How do you grip a surface that offers so few side chains to hold? That is the problem posed by this site on the chaperone NapD from Burkholderiales. It is a helix rich in alanine and glycine, running through a loop into a strand, with a few larger hydrophobic residues, several glutamates and an arginine.

Here is the target: MPITPRFIHIQPEAPEACEEWHVAGVAVHCTPARIAGVAGAVALMTGAEVHASSPEGKLVVTLEGPTARAIAAQLEVLHQLEGVLSAALVYQHGEDAASMAEEMGHELQPQGLH

And here is our starting binder, a nanobody: EVQLVESGGGLVQPGRSLTLSCAASGFTISNYAMGWYRQAPGKQRELVAAIYKDGTYYADSVKGRFTISRDNAKNSIYLQMNSLRPEDTALYYCAAKDPSGKHYIYWGQGTQVTVSS

The predicted pose of the binder on its target:
Amino acid sequence: MPITPRFIHIQPEAPEACEEWHVAGVAVHCTPARIAGVAGAVALMTGAEVHASSPEGKLVVTLEGPTARAIAAQLEVLHQLEGVLSAALVYQHGEDAASMAEEMGHELQPQGLH
Amino acid sequence: EVQLVESGGGLVQPGRSLTLSCAASGFTISNYAMGWYRQAPGKQRELVAAIYKDGTYYADSVKGRFTISRDNAKNSIYLQMNSLRPEDTALYYCAAKDPSGKHYIYWGQGTQVTVSS
Repeated sequence: MPITPRFIHIQPEAPEACEEWHVAGVAVHCTPARIAGVAGAVALMTGAEVHASSPEGKLVVTLEGPTARAIAAQLEVLHQLEGVLSAALVYQHGEDAASMAEEMGHELQPQGLH
Repeated sequence: EVQLVESGGGLVQPGRSLTLSCAASGFTISNYAMGWYRQAPGKQRELVAAIYKDGTYYADSVKGRFTISRDNAKNSIYLQMNSLRPEDTALYYCAAKDPSGKHYIYWGQGTQVTVSS
């Protein structure tokens, strides 16, 4: 599972939609005092955007990325932001159904566990 | 066009302080989410602090030690870094994003901070 080379692996089904892309909608609730701080952090997350917010501390966040695993990692970051009380996935959509056959494996990439 | 120019990096001993500055041009920072990322060799770039309107964010690893601030008159943001530790050694980048729906983050060139005894 080393990270040095990418897995150069023949994907089982890759012909038609050469690329997969995933989007998700997340309902984030934070304390009202944290709205701007949470919005700022989300705005600076790659692939994340604050779509709407309310004075009560509800934010609608969209996530996008190349895999469902990337979406899950972004959602975990949202859960960990200071002042976030909840982050609930409202929808998730992938563009390429053939990409759903991703290999099961240990998480190899994230370098930022420290 | 849009530029972010960082300064203030250097070599310091553990426990000391540094202030990073980022001067922005080509846009008004008050309308943008602004922040500091850092990247140590062999690691992913991580968001350290962000400021948007009157709100701030800090990564757990720096909370209580680092303070982000904004000076709209100078179109600049700052990162006050206190109680520096060797693990804070990284290339620090200023970042800016228009929160109105664009996905592109503007990056500066980075300023090196090295904390070593």

The structures, and every verdict on whether a replacement helps or hurts binding, are computed rather than measured. Numbering runs sequentially along each chain, without an antibody scheme.

At the start, the binder's Tyr37, Leu47 and Ile105 gather around target Leu44. Its Ala33 and Tyr52 lie against the helix near target Gly40, its Tyr57 touches target Ala41 and Leu81, and its Lys97 hydrogen-bonds to the target backbone.

Incorporating p.Gly55Ile + p.Ile105Leu is predicted to reduce affinity sharply. Binder Gly55, in CDR2, grazes target Ala36 and Gly37, while Ile105, in CDR3, rests on target Leu44. The mutant has no reliable pose, so we cannot read its new contacts. A branched side chain may strain a turn that relies on glycine, but we cannot separate the two replacements.

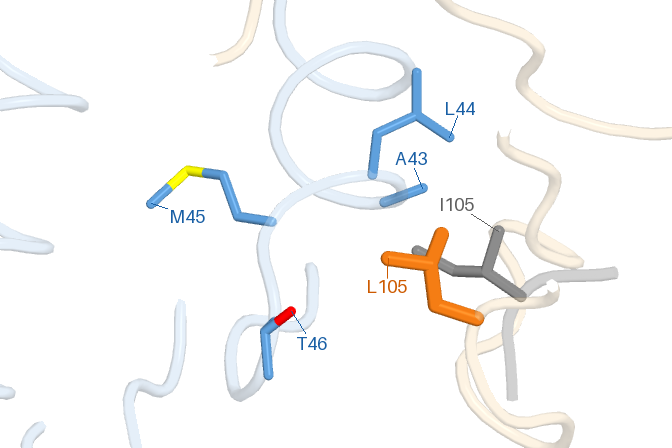
Here is p.Ile105Leu beside target Ala43 to Thr46, with the old side chain gray, the new one orange and the target's residues blue. The close-ups each come from a single predicted structure, whose polar contacts are dashed; the discussion ignores those that don't recur across predictions.

The set p.Ile29Val + p.Tyr52Trp + p.Lys53Leu is predicted to underperform the best design so far, still our starting nanobody. Of these binder residues, only Tyr52 makes steady contact, covering target Ala39 and Gly40. The mutant cannot be placed with confidence. The larger ring could be responsible, but so could changes in loop support from the other two replacements.

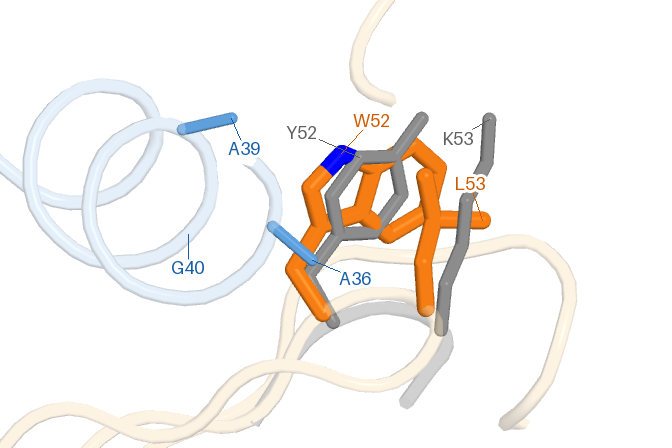
Laid onto the earlier pose, p.Tyr52Trp + p.Lys53Leu appears with target Ala36, Ala39 and Gly40.

Carrying p.Lys97Phe + p.His103Lys, the binder is expected to bind far worse than the best design so far. In CDR3, Lys97 donates hydrogen bonds to the backbone of target Ala43 and Ala48, whereas His103 has no lasting contact. Phenylalanine's side chain cannot donate those bonds, which may be why no convincing pose emerges.

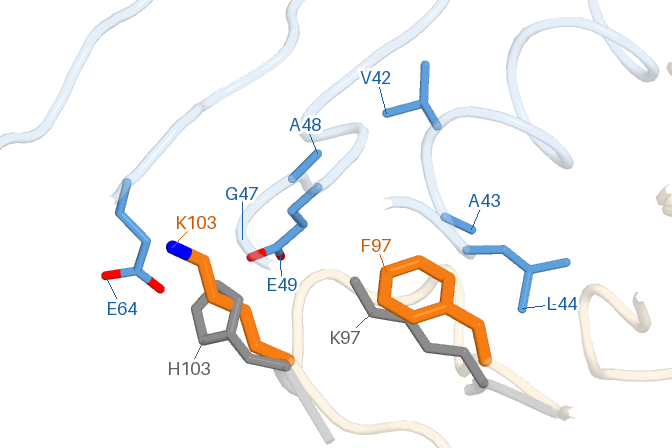
On the earlier pose, p.Lys97Phe + p.His103Lys is shown with target Ala43, Ala48 and Glu64.

Our reading of p.Tyr52His + p.Gly55Tyr + p.Ala95Leu is that it seems to hurt predicted binding badly. Histidine puts a smaller, more polar ring where the binder covers target Ala39 and Gly40. The other replacements add bulk where binder Gly55 and Ala95 skim the helix, the latter at target Leu44. Lost packing and crowding are both plausible, and there is no dependable pose to decide between them.

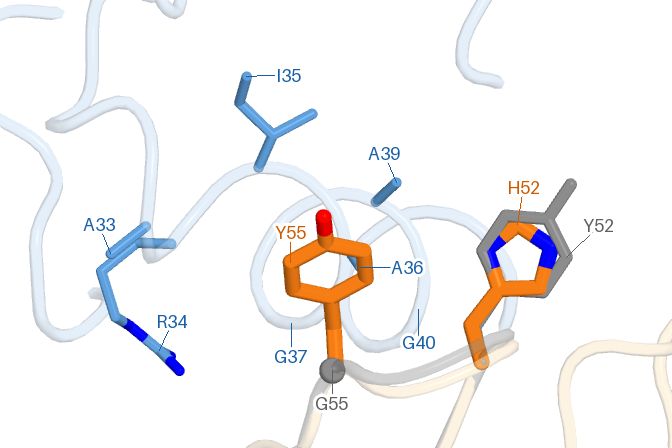
Here p.Tyr52His + p.Gly55Tyr is overlaid on the earlier pose, near target Ala36, Gly37, Ala39 and Gly40.

Within the binder's loops, p.Tyr52Trp + p.Pro99Gln strongly favors modelled binding, and this mutant becomes the best design so far. Trp52 keeps the contacts with target Ala39 and Gly40 and extends to Ala43; a broad, flat ring suits a helix face with such small side chains. In CDR3, Pro99 only brushes target Val50, but Gln99 lies against target Ala43 and hydrogen-bonds to its backbone.

The pose shifts as well. Binder Ala33 reaches target Ala43, and binder Tyr57 gains target Gly37 and a bond to the backbone of Glu82. Binder Leu47 and Ile105 leave target Leu44, and the backbone of binder Thr56 releases target Arg34. We have now seen Trp52 in a loser and a winner, so its company matters, and neither replacement earns sole credit. Both are carried forward.

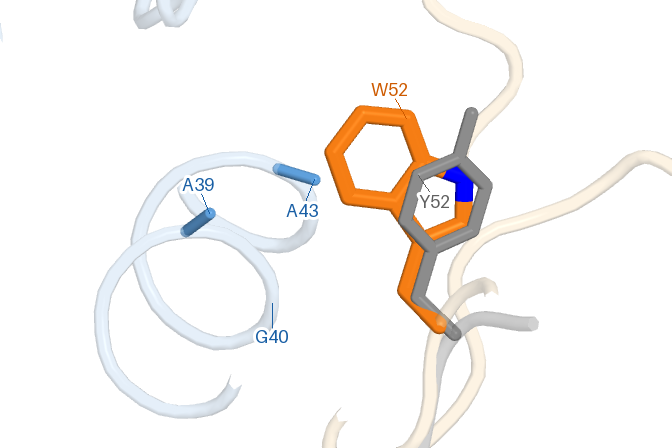
With the old binder laid onto the new pose, p.Tyr52Trp faces target Ala39, Gly40 and Ala43.

Incorporating p.Thr56Glu + p.His103Leu + p.Ile105Pro is predicted to boost affinity, and all three join the best design so far. In the pose we inherit, binder His103 touches and hydrogen-bonds to target Glu64. Leu103 gives up that bond but nestles against target Trp21, Gly47 and Glu64, pairing backbone to backbone with Gly47. Pro105 keeps isoleucine's contact with target Thr46, loses Met45, and may stiffen CDR3. Binder position 56 merely grazes target Gly37 before and after.

The pose moves again: binder Trp52 reaches target Val50, while binder Gln99 meets target Glu49 and bonds to the backbone of Val50. Binder Tyr37 loses its bond to the backbone of target Leu44. A closer fit along the loop and strand plausibly outweighs the losses, though no replacement is tested alone.

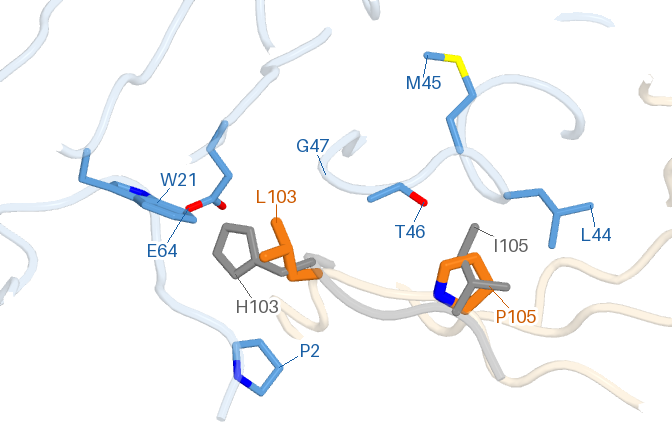
Here p.His103Leu + p.Ile105Pro sits among target Trp21, Met45, Thr46, Gly47 and Glu64.

The pair p.Gly101Ser + p.Lys102Pro is computed to fall far below the best design so far. Binder Gly101 bonds through its backbone to target Glu49, while Lys102 has no regular partner on the target. Losing glycine and adding proline both restrict the backbone, which could distort CDR3 and explain why the mutant finds no clear placement.

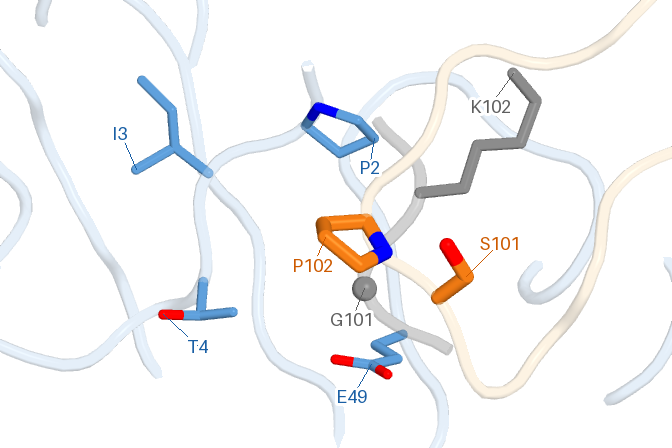
Overlaid on the earlier pose, p.Gly101Ser + p.Lys102Pro appears near target Pro2, Ile3, Thr4 and Glu49.

Carrying p.Lys97Phe + p.Tyr104Phe, the binder is predicted to bind worse than the best design so far. By now its Lys97 bonds to the backbone of target Ala43, Met45 and Ala48. The mutant adopts a different pose, with Phe97 against target Arg34, Ala36 and Gly37, and Phe104 lacks tyrosine's contact with target Thr46. Both mutants with Phe97 lose, suggesting that the carbonyls around the helix end prefer lysine's positively charged donor.

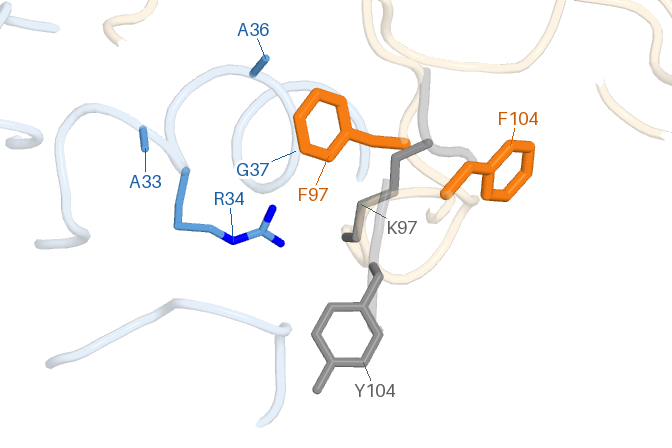
With the old binder laid onto the new pose, p.Lys97Phe + p.Tyr104Phe is shown with target Arg34, Ala36 and Gly37.

As for p.Lys53Asn + p.Gly101Ser + p.Lys102Pro, it seems to hurt computed binding severely. Binder Lys53 has no steady contact to lose, and replacing it does not rescue the CDR3 pair. The pose is uncertain, and a distorted loop beside target Glu49 is again a reasonable guess.

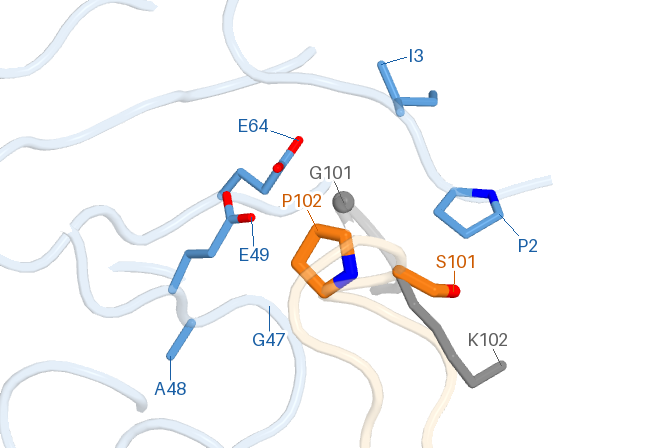
On the earlier pose, p.Gly101Ser + p.Lys102Pro is drawn with target Gly47, Ala48, Glu49 and Glu64.

Within CDR2, p.Ala50Leu + p.Trp52Lys + p.Glu56Gln strongly disfavors predicted binding. Trp52 spreads across target Ala39, Gly40, Ala43 and Val50, a nonpolar patch that probably suits a flexible, charged lysine poorly. Leucine may also crowd the spot where binder Ala50 skims target Gly40, Ala41 and Leu44. We get no trustworthy pose to check either idea.

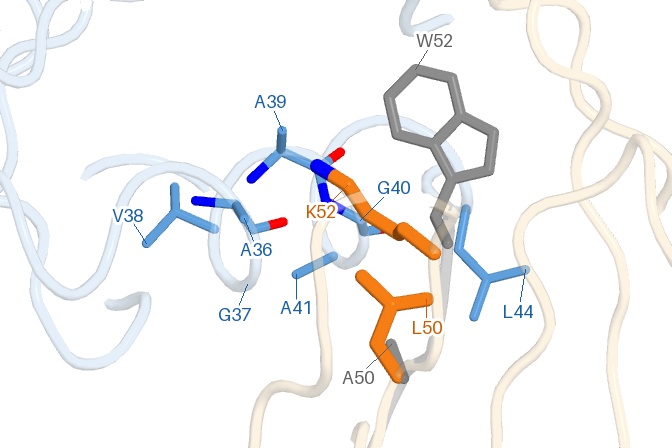
Laid onto the earlier pose, p.Ala50Leu + p.Trp52Lys faces target Ala39, Gly40, Ala41 and Leu44.

Incorporating p.Gly35Trp + p.Gly55Tyr + p.Glu56Gln is expected to cut affinity greatly. Binder Gly35, in CDR1, lightly touches target Leu44, and binder Gly55 and Glu56 sit by target Gly37. No settled pose remains. Perhaps those glycines leave no room for aromatic rings, however slight their contacts look.

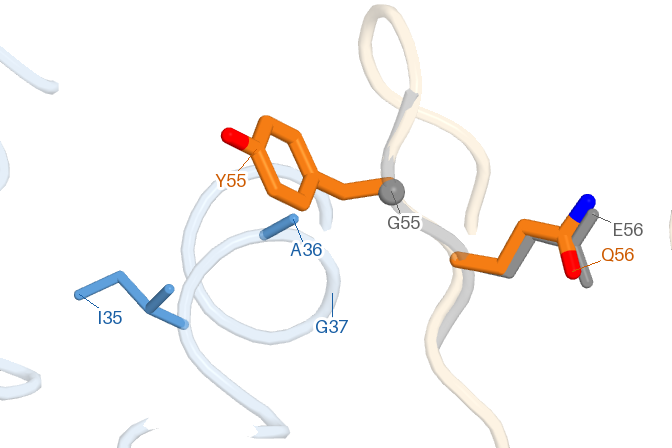
Here p.Gly55Tyr + p.Glu56Gln is placed on the earlier pose beside target Ile35, Ala36 and Gly37.

The set p.Tyr57His + p.Lys102Ser + p.Pro105Arg is predicted to trail the best design so far by a wide margin. Binder Tyr57, in CDR2, spans target Gly37, Ala41, Leu81 and Glu82 and bonds to the last one's backbone. Histidine may be too short for that job, and arginine removes the compact proline resting on target Thr46. The mutant's own contacts are unresolved.

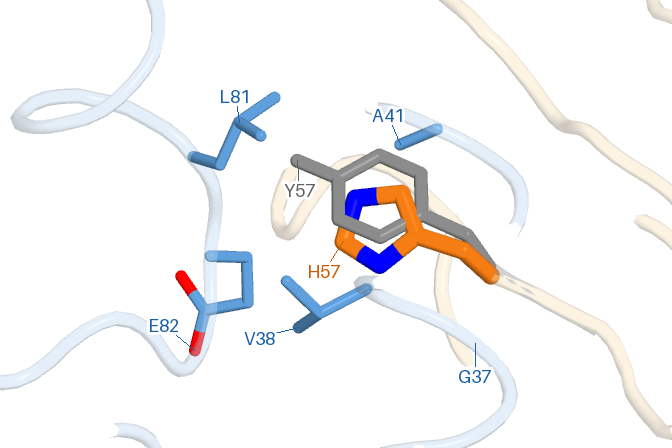
On the earlier pose, p.Tyr57His appears among target Gly37, Ala41, Leu81 and Glu82.

Carrying p.Ala33Ser + p.Ser100Thr + p.Leu103Ile, the binder is modelled as binding far worse than the best design so far. Serine brings a hydroxyl to the nonpolar contact with target Ala43 and Leu44. The other two add branching next to the CDR3 backbone, where Ser100 grazes target Glu49 and Leu103 bonds to target Gly47. With no reliable pose left, we can only infer that this fit is sensitive to small changes.

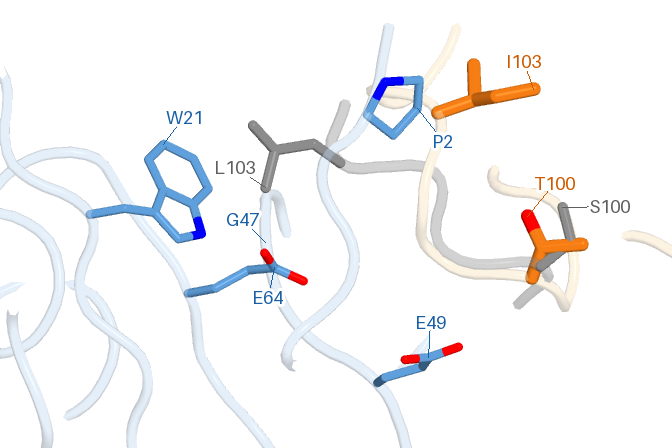
Overlaid on the earlier pose, p.Ser100Thr + p.Leu103Ile is shown with target Trp21, Gly47, Glu49 and Glu64.

The verdict on p.Tyr57Arg + p.Ala95Gly + p.Leu103Asp is that it seems to damage predicted binding heavily. The binder loses the ring against target Leu81 and the methyl group against target Leu44. Aspartate would also bring negative charge toward target Glu64. Any of these could explain the absence of a credible pose.

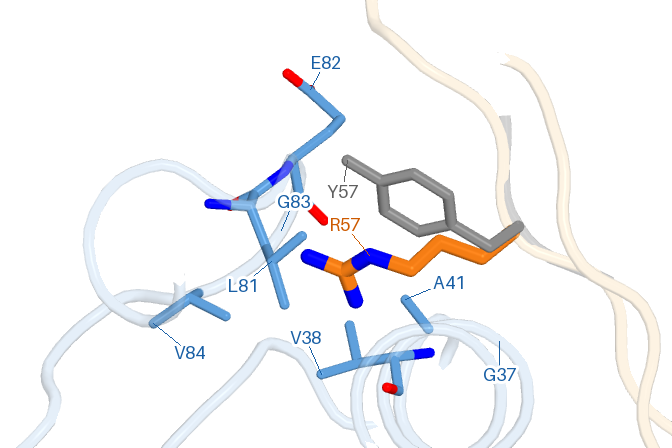
Laid onto the earlier pose, p.Tyr57Arg sits near target Gly37, Ala41, Leu81 and Glu82.

Within CDR1 and CDR3, p.Asn31Thr + p.Asp98Ser strongly disfavors computed binding. Neither original residue consistently touches the target, yet the mutant has no clear pose. The contacts do not explain this one; an effect on loop shape is possible.

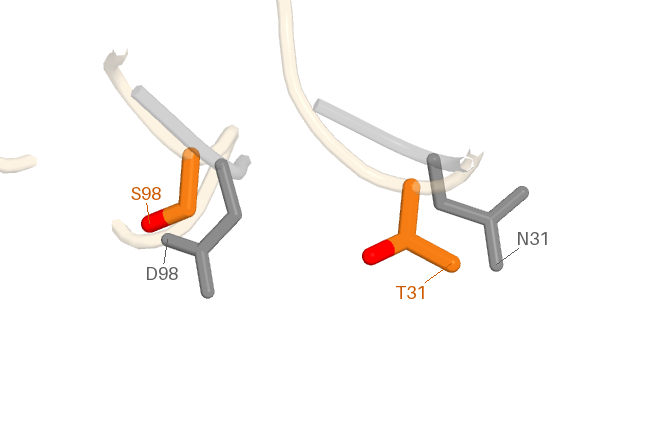
Here p.Asn31Thr + p.Asp98Ser is laid onto the earlier pose, with no target residue close enough to draw.

Incorporating p.Asp98Ser + p.Lys102Pro is predicted to lower affinity steeply. Again no steady contact is directly removed, and the placement is uncertain. Every mutant with either replacement loses, hinting that these binder positions help shape CDR3, though neither is changed alone.

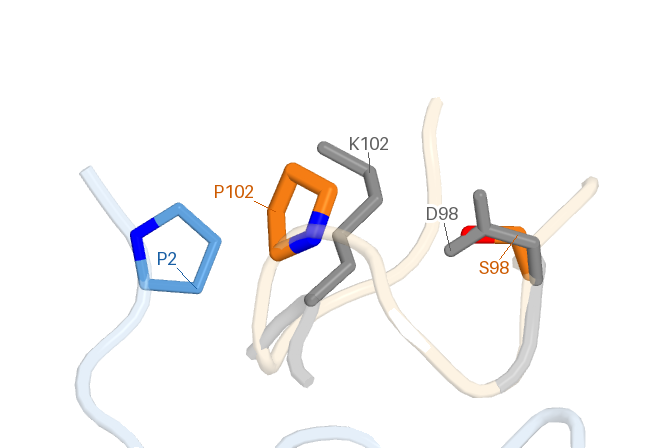
On the earlier pose, p.Asp98Ser + p.Lys102Pro is drawn with target Pro2.

The best design overall, then, carries p.Tyr52Trp + p.Thr56Glu + p.Pro99Gln + p.His103Leu + p.Ile105Pro. It is predicted to bind far better than the start, with a confidently modelled interface.

Here is its sequence: EVQLVESGGGLVQPGRSLTLSCAASGFTISNYAMGWYRQAPGKQRELVAAIWKDGEYYADSVKGRFTISRDNAKNSIYLQMNSLRPEDTALYYCAAKDQSGKLYPYWGQGTQVTVSS

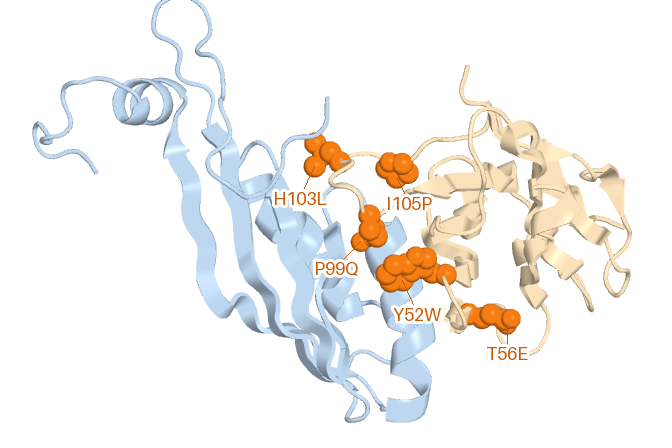
The whole final complex shows the target in pale blue and the binder in pale orange, with side chains that differ from the start as orange spheres.

So what does this target want? The predictions favor covering its small side chains and hydrogen-bonding to its backbone. On the binder, that means broad aromatics, Trp52 over the helix and Tyr57 bridging to target Leu81 and Glu82. It means long donors, Lys97 and Gln99, reaching the backbone between target Ala43 and Val50. And it means nonpolar packing, with binder Leu103 by target Trp21, binder Tyr104 and Pro105 on target Thr46, and binder Ala33, Tyr37 and Ala95 around target Leu44.

Because the replacements come in groups, the cautions are inferences. The predictions lean against bulk at binder positions 35, 50, 55 and 95, against histidine or a positive charge at 52 and 57, and against phenylalanine at 97 or an acid at 103. They also favor leaving binder Asp98, Gly101 and Lys102 alone, probably because they help hold CDR3 in the shape that meets this surface.